# Designing a nanobody against an SGF29 domain

The target is the SGF29 C-terminal domain-containing protein from Nesidiocoris tenuis.

Target sequence: MSVKELTTILENIKRGASGWELRPLEALTPERPYPILELEYVSPTVVYALVQEKDADDEEDIFKIRLPKRASRVLRPEDVVAYNSTPHLWFHIVFRRKIGRSYDIIFF

Starting nanobody, numbered sequentially along the chain: QLQLVESGGGLVQAGGSLRLSCTASGSTYNMGWFRQGPGKEREFVAVIIWSDGSIYYVDSVKGRFTISRDNAKNTLYLQMNSLKSEDTAVYYCAAASIENFYYAYWGKGTRVTVSS

Structure prediction before any mutation:
């Protein structure tokens, strides 16, 4: 990925995540930490996380996932603004596996 | 209320090793190490997940650094082997607040200088 391409991606992220494709949590490769590039606050129970697929040849393969409700409920609009202001201290999400009807997810 | 105290930094030749320590009182947080090199942003290095002991590293240190925890001593360690000049940085111990998606507690840092 060239410096110009990365700059363009980061500029698009700063404009918000509303235009990115939504994918289910199962789209994440199990046990792989994904930096949360940006958060999008919609409501107290709906927050999206913007991530990028690194194993694909398409370095611009960015998509959003819906955070579990428990994670969304602890995030306020001001927390999301603060998070998006510090892009080098990204939290990570790890999808580990589906356990019955639930998902084993780690944040760090 | 959580106090983090780092130690073990110093001057070391390239190819050498250092072990950093971080003492924390009674923690149930995900604990990890960050570093800030000269003229650079602070970056993630390694983390231990409190609930199950899972460990994750930044790619640049995989195979060279090992994070571990001694629960009896409430101490987090970072064993750094095969050190390179690019590992020169102030290393910080940190504890994550999962509820607010930020690292709520930081130590004051310990300096590591790798001479070529």
């Amino acid at each position: 990925m060239s410096v110009k391409e990365l700059t363009t991606i980061l500029e698009n992220i700063k404009r918000g995540a509303s235009g990115w494709e939504l994918r289910p949590l199962e789209a994440l490769t199990p046990e792989r930490p994904y930096p949360i590039l940006e958060l999008e606050y919609v409501s107290p129970t709906v927050v999206y996380a913007l991530v990028q697929e690194k194993d694909a040849d398409d370095e611009e393969d960015i998509f959003k996932i819906r955070l579990p409700k428990r994670a969304s409920r602890v995030l306020r609009p001001e927390d999301v603004v603060a998070y998006n202001s510090t892009p080098h201290l990204w939290f990570h999400i790890v999808f580990r596996r589906k356990i019955g009807r639930s998902y084993d997810i780690i944040f760090f | 209320q959580l106090q983090l105290v780092e130690s073990g930094g110093g001057l070391v030749q390239a190819g050498g090793s250092l072990r950093l320590s971080c003492t924390a009182s009674g923690s149930t947080y995900n604990m990890g190490w960050f570093r800030q090199g000269p003229g650079k942003e602070r970056e993630f290095v390694a983390v231990i997940i409190w609930s199950d002991g899972s460990i994750y590293y930044v790619d640049s240190v995989k195979g060279r650094f090992t994070i571990s925890r001694d629960n009896a001593k409430n101490t987090l360690y970072l064993q750094m082997n095969s050190l390179k000049s690019e590992d020169t940085a102030v290393y910080y111990c940190a504890a994550a607040s999962i509820e607010n998606f930020y690292y709520a507690y930081w130590g004051k840092g310990t300096r590591v200088t790798v001479s070529s």

All structures here are models, and every effect on binding is a computed estimate that no experiment has tested.

1. Q: With the starting nanobody as the reference, what happens on changing Tyr56 to Trp, beside its CDR2 loop, and Phe101 to Ile, in CDR3? A: The modelled interaction gets weaker. Trp56 still lies against the target's Pro33, Val94 and Phe108 but loses the hydrogen bond to its Glu31. Ile101 stays in the hydrophobic patch around target Leu75, Phe91 and Phe107, trading Ile36 for Leu39 there. Either replacement could be responsible.

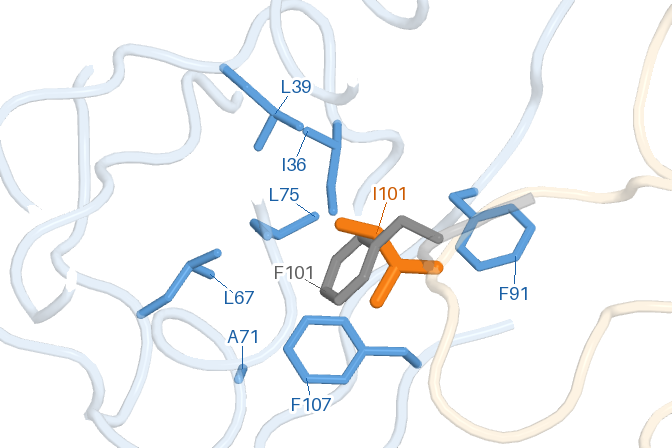
Phe101 to Ile, with the old side chain gray, the new one orange and target residues, including Leu75, Phe91 and Phe107, blue. Dashes in these pictures mark polar contacts in a single prediction; the text follows the consensus of the predictions, so the two can differ.

2. Q: What about Asp52 to Glu in CDR2, with Ile98 to Leu in CDR3? A: This pair weakens the modelled interaction. Glu52 preserves the salt bridge to target Arg96, while Leu98 gives up only faint contacts with target Phe91 and Phe107. Such small differences do not clearly explain the result.

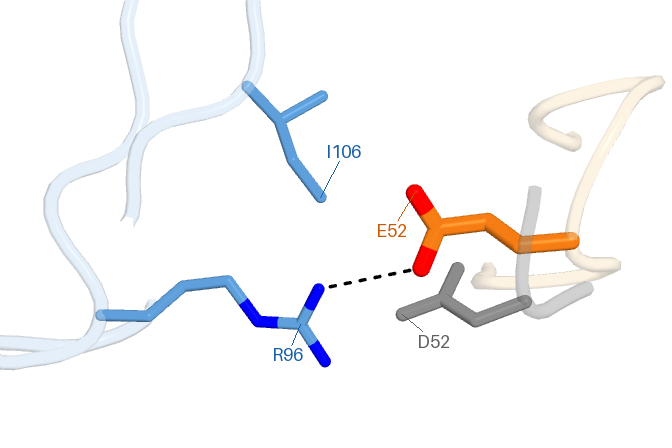
Asp52 to Glu, beside target Arg96 and Ile106.

3. Q: How do Tyr56 to Arg and Phe101 to Thr fare? A: The modelled interaction becomes far weaker. The nanobody can no longer be placed reliably, so its new contacts are unknown. Exchanging two aromatic rings for a charged and a small polar side chain plausibly removes too much hydrophobic packing at once.

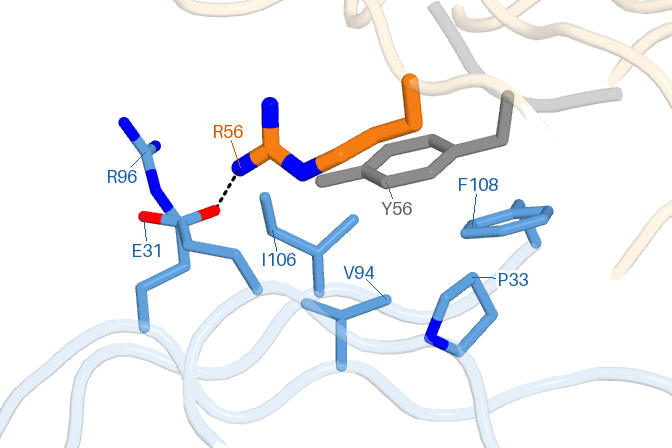
Tyr56 to Arg, with target Glu31, Pro33, Val94 and Phe108.

4. Q: What follows from Tyr56 to Phe with Phe101 to Leu? A: The result is a weaker modelled interaction. Phe56 keeps the ring's packing and adds target Ile106, but has no hydroxyl to bond with target Glu31. Leu101 meets only Val74 and Leu75 on the target. Binder Tyr102 settles against target Phe91, apparently without making up the difference.

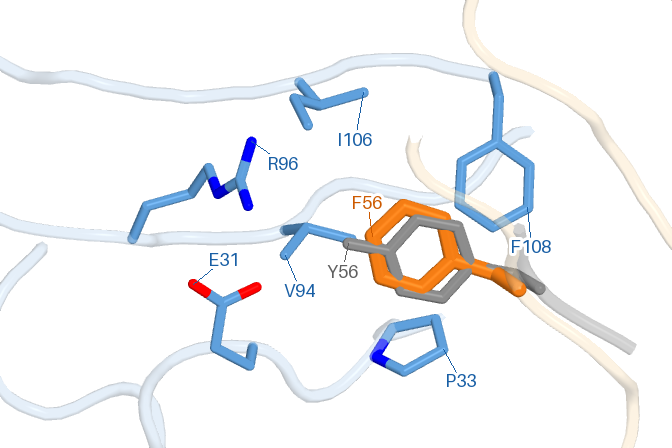
Tyr56 to Phe, among target Glu31, Pro33, Val94, Ile106 and Phe108.

5. Q: What do Val47 to Tyr, just before CDR2, and Tyr56 to Ile do? A: They make the modelled interaction much weaker, and no dependable binding arrangement emerges. Both original residues rest on target Phe108. A ring at 47 might crowd that spot, and isoleucine cannot reproduce tyrosine's hydrogen bond, but both explanations are conjecture.

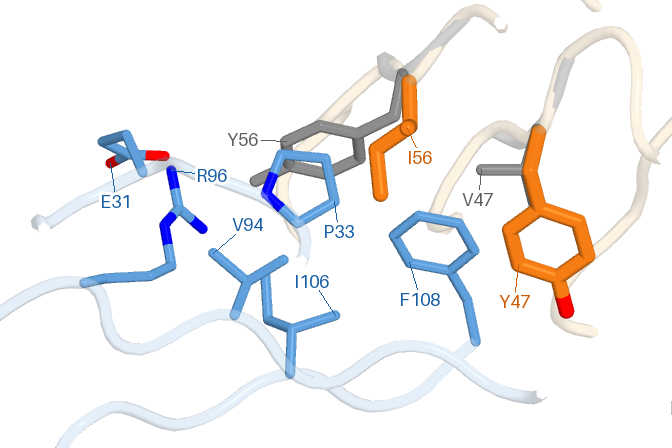
Tyr56 to Ile and Val47 to Tyr, laid onto the earlier pose near target Glu31, Pro33 and Phe108.

6. Q: Within CDR3, what comes of Asn100 to Phe and Tyr102 to Arg? A: The modelled interaction gets stronger, and this design becomes the reference. Asn100 has no stable partner, and Phe100 only grazes target Asp79; position 102 brushes target Phe91 either way. The benefit may be indirect: binder Phe101 now also reaches target Leu39 and Tyr83, and binder Tyr103 hydrogen-bonds to the backbone of target Phe108.

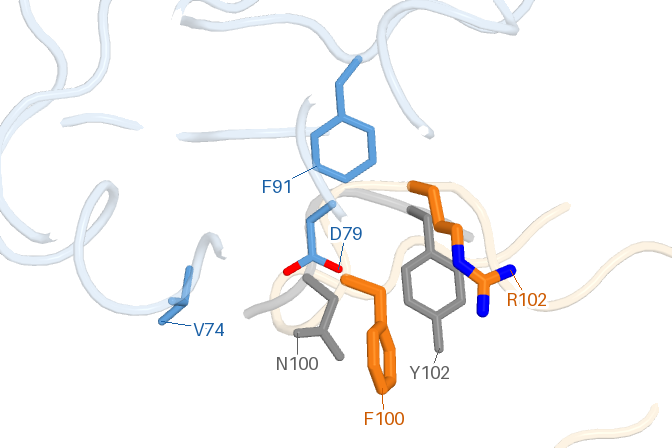
Asn100 to Phe and Tyr102 to Arg, near target Val74, Asp79 and Phe91.

7. Q: How does the new reference respond to Arg102 to Tyr and Tyr103 to Trp? A: Its modelled interaction weakens. Position 102 remains marginal. Trp103 keeps the aromatic packing, but its hydrogen bond goes to the backbone of target Trp90 instead of Phe108. The binder's Asn30, Arg42 and Ala96 all lose contacts, suggesting that the pair unsettles the surrounding fit.

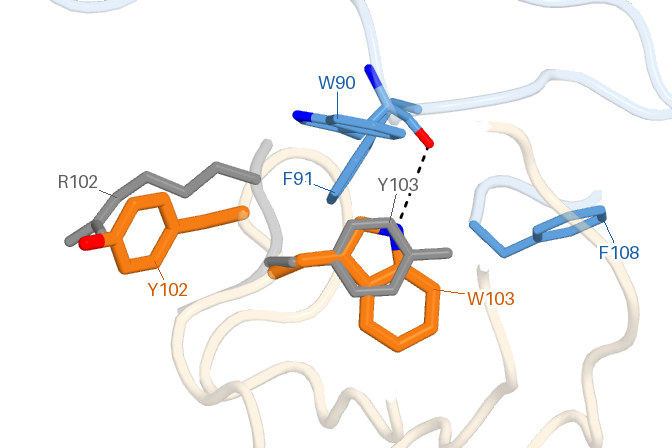
Tyr103 to Trp and Arg102 to Tyr, with target Trp90, Phe91 and Phe108.

8. Q: And Ser97 to Val with Arg102 to Glu, both in CDR3? A: The modelled interaction comes out weaker. Val97 loses serine's light touch on target Phe91, which Glu102 still skims. The nanobody shifts, gaining contacts that include a salt bridge from its Asp59 to target Arg32, but losing those of its Asn30, Glu41 and Arg42. A new salt bridge need not mean a net gain.

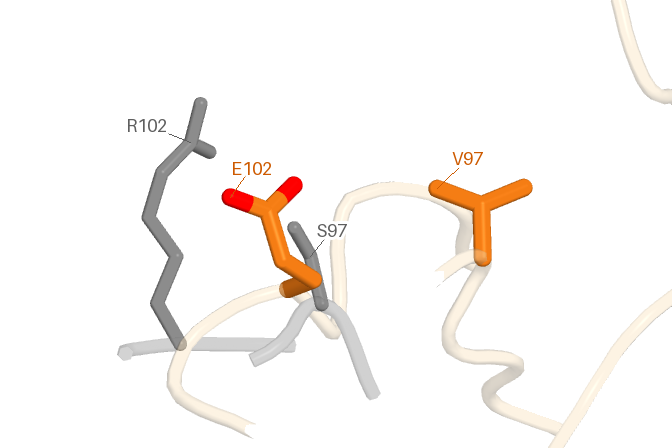
Arg102 to Glu and Ser97 to Val, with the old binder laid onto the new pose and no target residue near enough to draw.

9. Q: What is the effect of Ile49 to Phe, at the start of CDR2, with Phe101 to Ala and Tyr103 to Trp? A: A far weaker modelled interaction results. Phe49 keeps isoleucine's partners, target Ile106 and Phe108. As the nanobody moves, however, Ala101 leaves the hydrophobic patch for target Phe108, which Trp103 only grazes. Vacating the patch without a substitute is a likely cost.

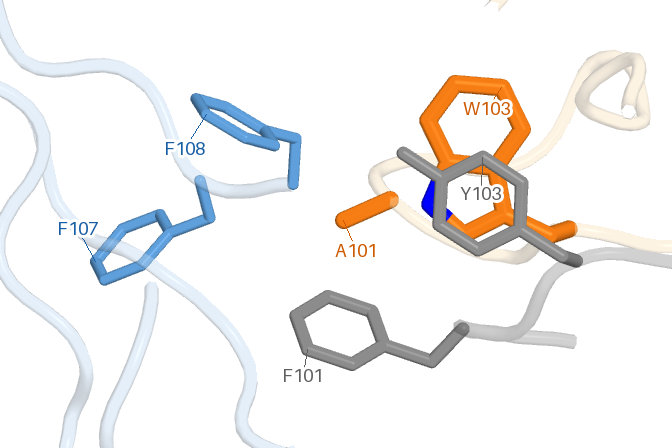
Phe101 to Ala and Tyr103 to Trp near target Phe107 and Phe108, with the old binder laid onto the new pose.

10. Q: Where do Ser97 to Thr and Arg102 to Tyr lead? A: They lead to a weaker modelled interaction. Tyr102 sits more closely on target Phe91 than arginine does, while Thr97 loses touch with it. Binder Phe44 gains target Pro33, but binder Glu41, Arg42 and Ile98 lose packing, which may outweigh the gains.

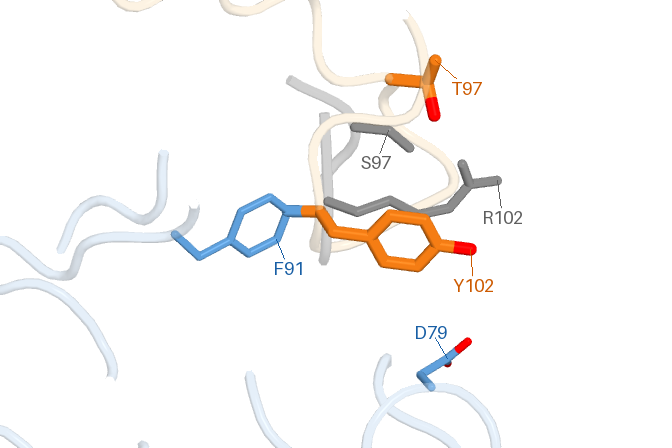
Arg102 to Tyr and Ser97 to Thr, beside target Asp79 and Phe91.

11. Q: What happens with Asp52 to Val and Phe101 to Ile? A: The modelled interaction weakens sharply. Uncharged Val52 cannot form the salt bridge to target Arg96, and Ile101 retains only a glancing contact with target Phe91. The nanobody shifts, bringing its Phe100 against target Val74, which seems too little to offset losses at two separate sites.

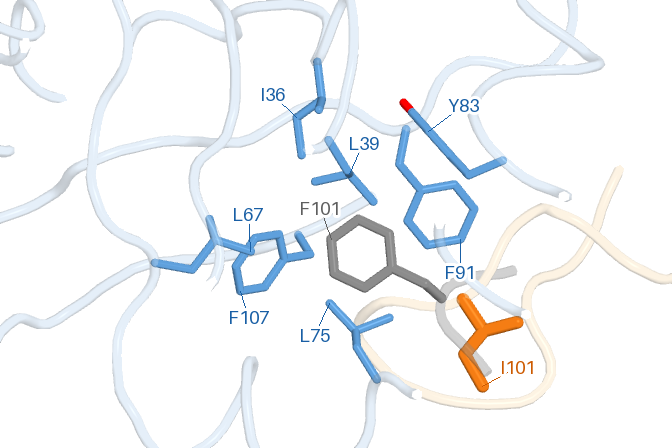
Phe101 to Ile, with target Ile36, Leu39, Leu75, Tyr83, Phe91 and Phe107.

12. Q: How about Ser54 to Gln in CDR2, plus Ile98 to Trp and Tyr103 to Met? A: Together they weaken the modelled interaction. Gln54 loses serine's hydrogen bond to target Arg96. In a shifted pose, neither Trp98 nor Met103 holds a stable contact, whereas their predecessors together cover target Phe91, Phe107 and Phe108. Any of these losses could contribute.

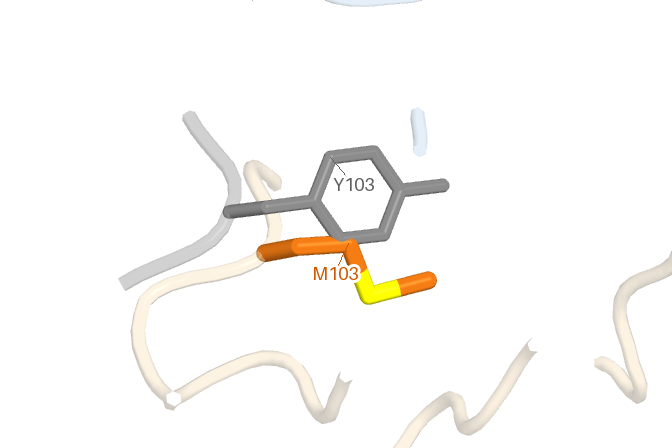
Tyr103 to Met, with the old binder laid onto the new pose and no target residue within drawing range.

13. Q: What results from Asn30 to Trp in CDR1, Ile55 to Thr in CDR2 and Phe101 to Ser? A: The modelled interaction grows stronger, and all three enter the reference. Trp30 exchanges a hydrogen bond to the backbone of target Phe107 for packing against target Phe108. Position 55 has no lasting contact either way. Ser101 largely leaves the patch, but the nanobody repositions so that its Phe100 lies against target Arg70, Ala71 and Phe107. These new ring contacts may compensate, though no replacement is tested alone.

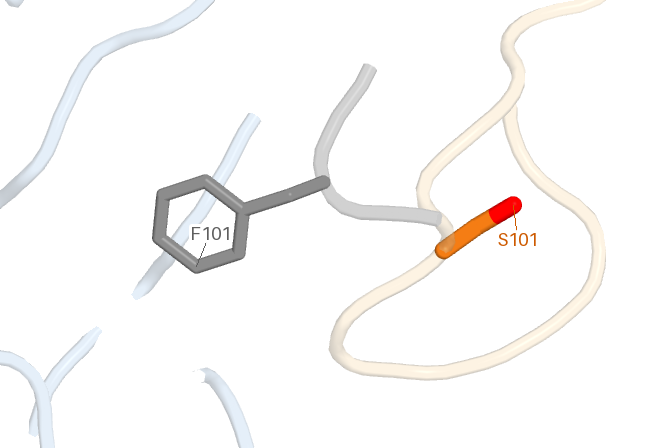
Phe101 to Ser, with the old binder laid onto the new pose and no target residue close enough to show.

14. Q: From here, what do Trp30 to Ser and Arg102 to His do? A: The modelled interaction gets far weaker. Little Ser30 loses tryptophan's contact with target Phe108. In the reference, Arg102 rests on target Val74 and forms a salt bridge with target Asp79; His102 meets target Phe91 instead. The outcome fits a useful role for Trp30, although the lost salt bridge could also matter.

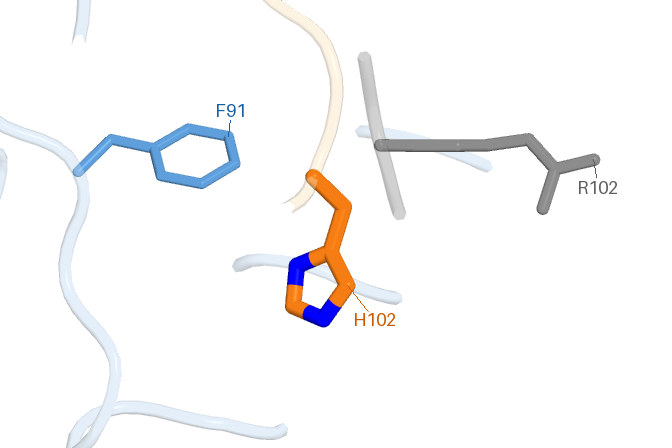
Arg102 to His near target Phe91, with the old binder laid onto the new pose.

15. Q: How does Asp52 to Glu fare alongside Arg102 to Tyr? A: The modelled interaction is weaker. Glu52 again keeps the salt bridge to target Arg96. Tyr102 contacts target Val74 and Phe107 but has no charge to pair with target Asp79. Binder Phe100 also loses its packing, perhaps because the two rings compete for neighbouring surface.

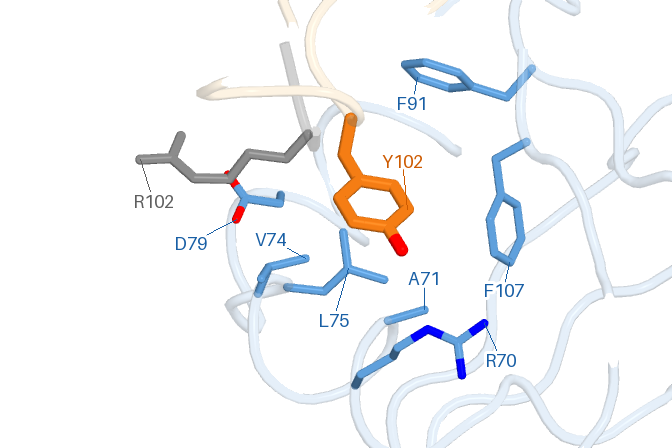
Arg102 to Tyr, among target Arg70, Ala71, Val74, Asp79 and Phe107.

16. Q: What comes of Arg102 to Leu with Ala104 to Leu, also in CDR3? A: The modelled interaction strengthens, and both are kept. Leu102 gives up the salt bridge but removes a positive charge near target Arg76. It nestles among the target's Leu39, Leu75, Asp79, Tyr83, Phe91 and Phe107, largely the patch once held by binder Phe101. Leu104 reaches target Phe91, where alanine makes no stable contact. Refilling this hydrophobic surface probably helps, though the two contributions cannot be separated.

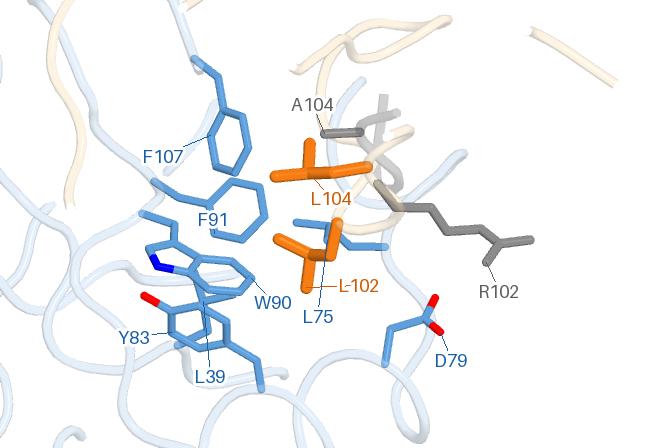
Arg102 to Leu and Ala104 to Leu, with target Leu39, Leu75, Tyr83, Phe91 and Phe107.

The step 16 design is the best overall, with a far stronger modelled interaction than the start. It carries Asn30 to Trp, Ile55 to Thr, Asn100 to Phe, Phe101 to Ser, Tyr102 to Leu and Ala104 to Leu.

Final sequence: QLQLVESGGGLVQAGGSLRLSCTASGSTYWMGWFRQGPGKEREFVAVIIWSDGSTYYVDSVKGRFTISRDNAKNTLYLQMNSLKSEDTAVYYCAAASIEFSLYLYWGKGTRVTVSS

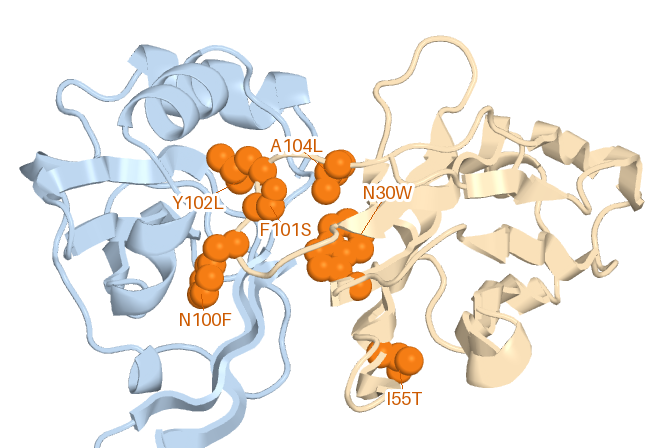
The whole final complex, with the target pale blue, the binder pale orange and side chains that differ from the start as orange spheres.

For this target, the predictions favor hydrophobic cover of the patch around its Leu75, Phe91 and Phe107. The binder supplies this first through Phe101 and finally through Leu102 and Leu104, with an aromatic Phe100 against target Arg70, Ala71 and Val74. A second surface, around target Ile106 and Phe108, suits the binder's aromatic Trp30, Phe44 and Tyr56 and its branched Val47 and Ile49.

The favored designs also keep polar partners: the Tyr56 hydroxyl for target Glu31, and Asp52 and Ser54 for target Arg96. The final model adds salt bridges from binder Asp59 and Glu99 to target Lys54 and Arg70, respectively.

The predictions argue against replacing binder Tyr56, removing the charge at 52, shrinking Trp30 to serine, or vacating the hydrophobic patch without substantial new packing nearby. Each warning rests on combined replacements, and the best side chain at a position can change when the nanobody shifts.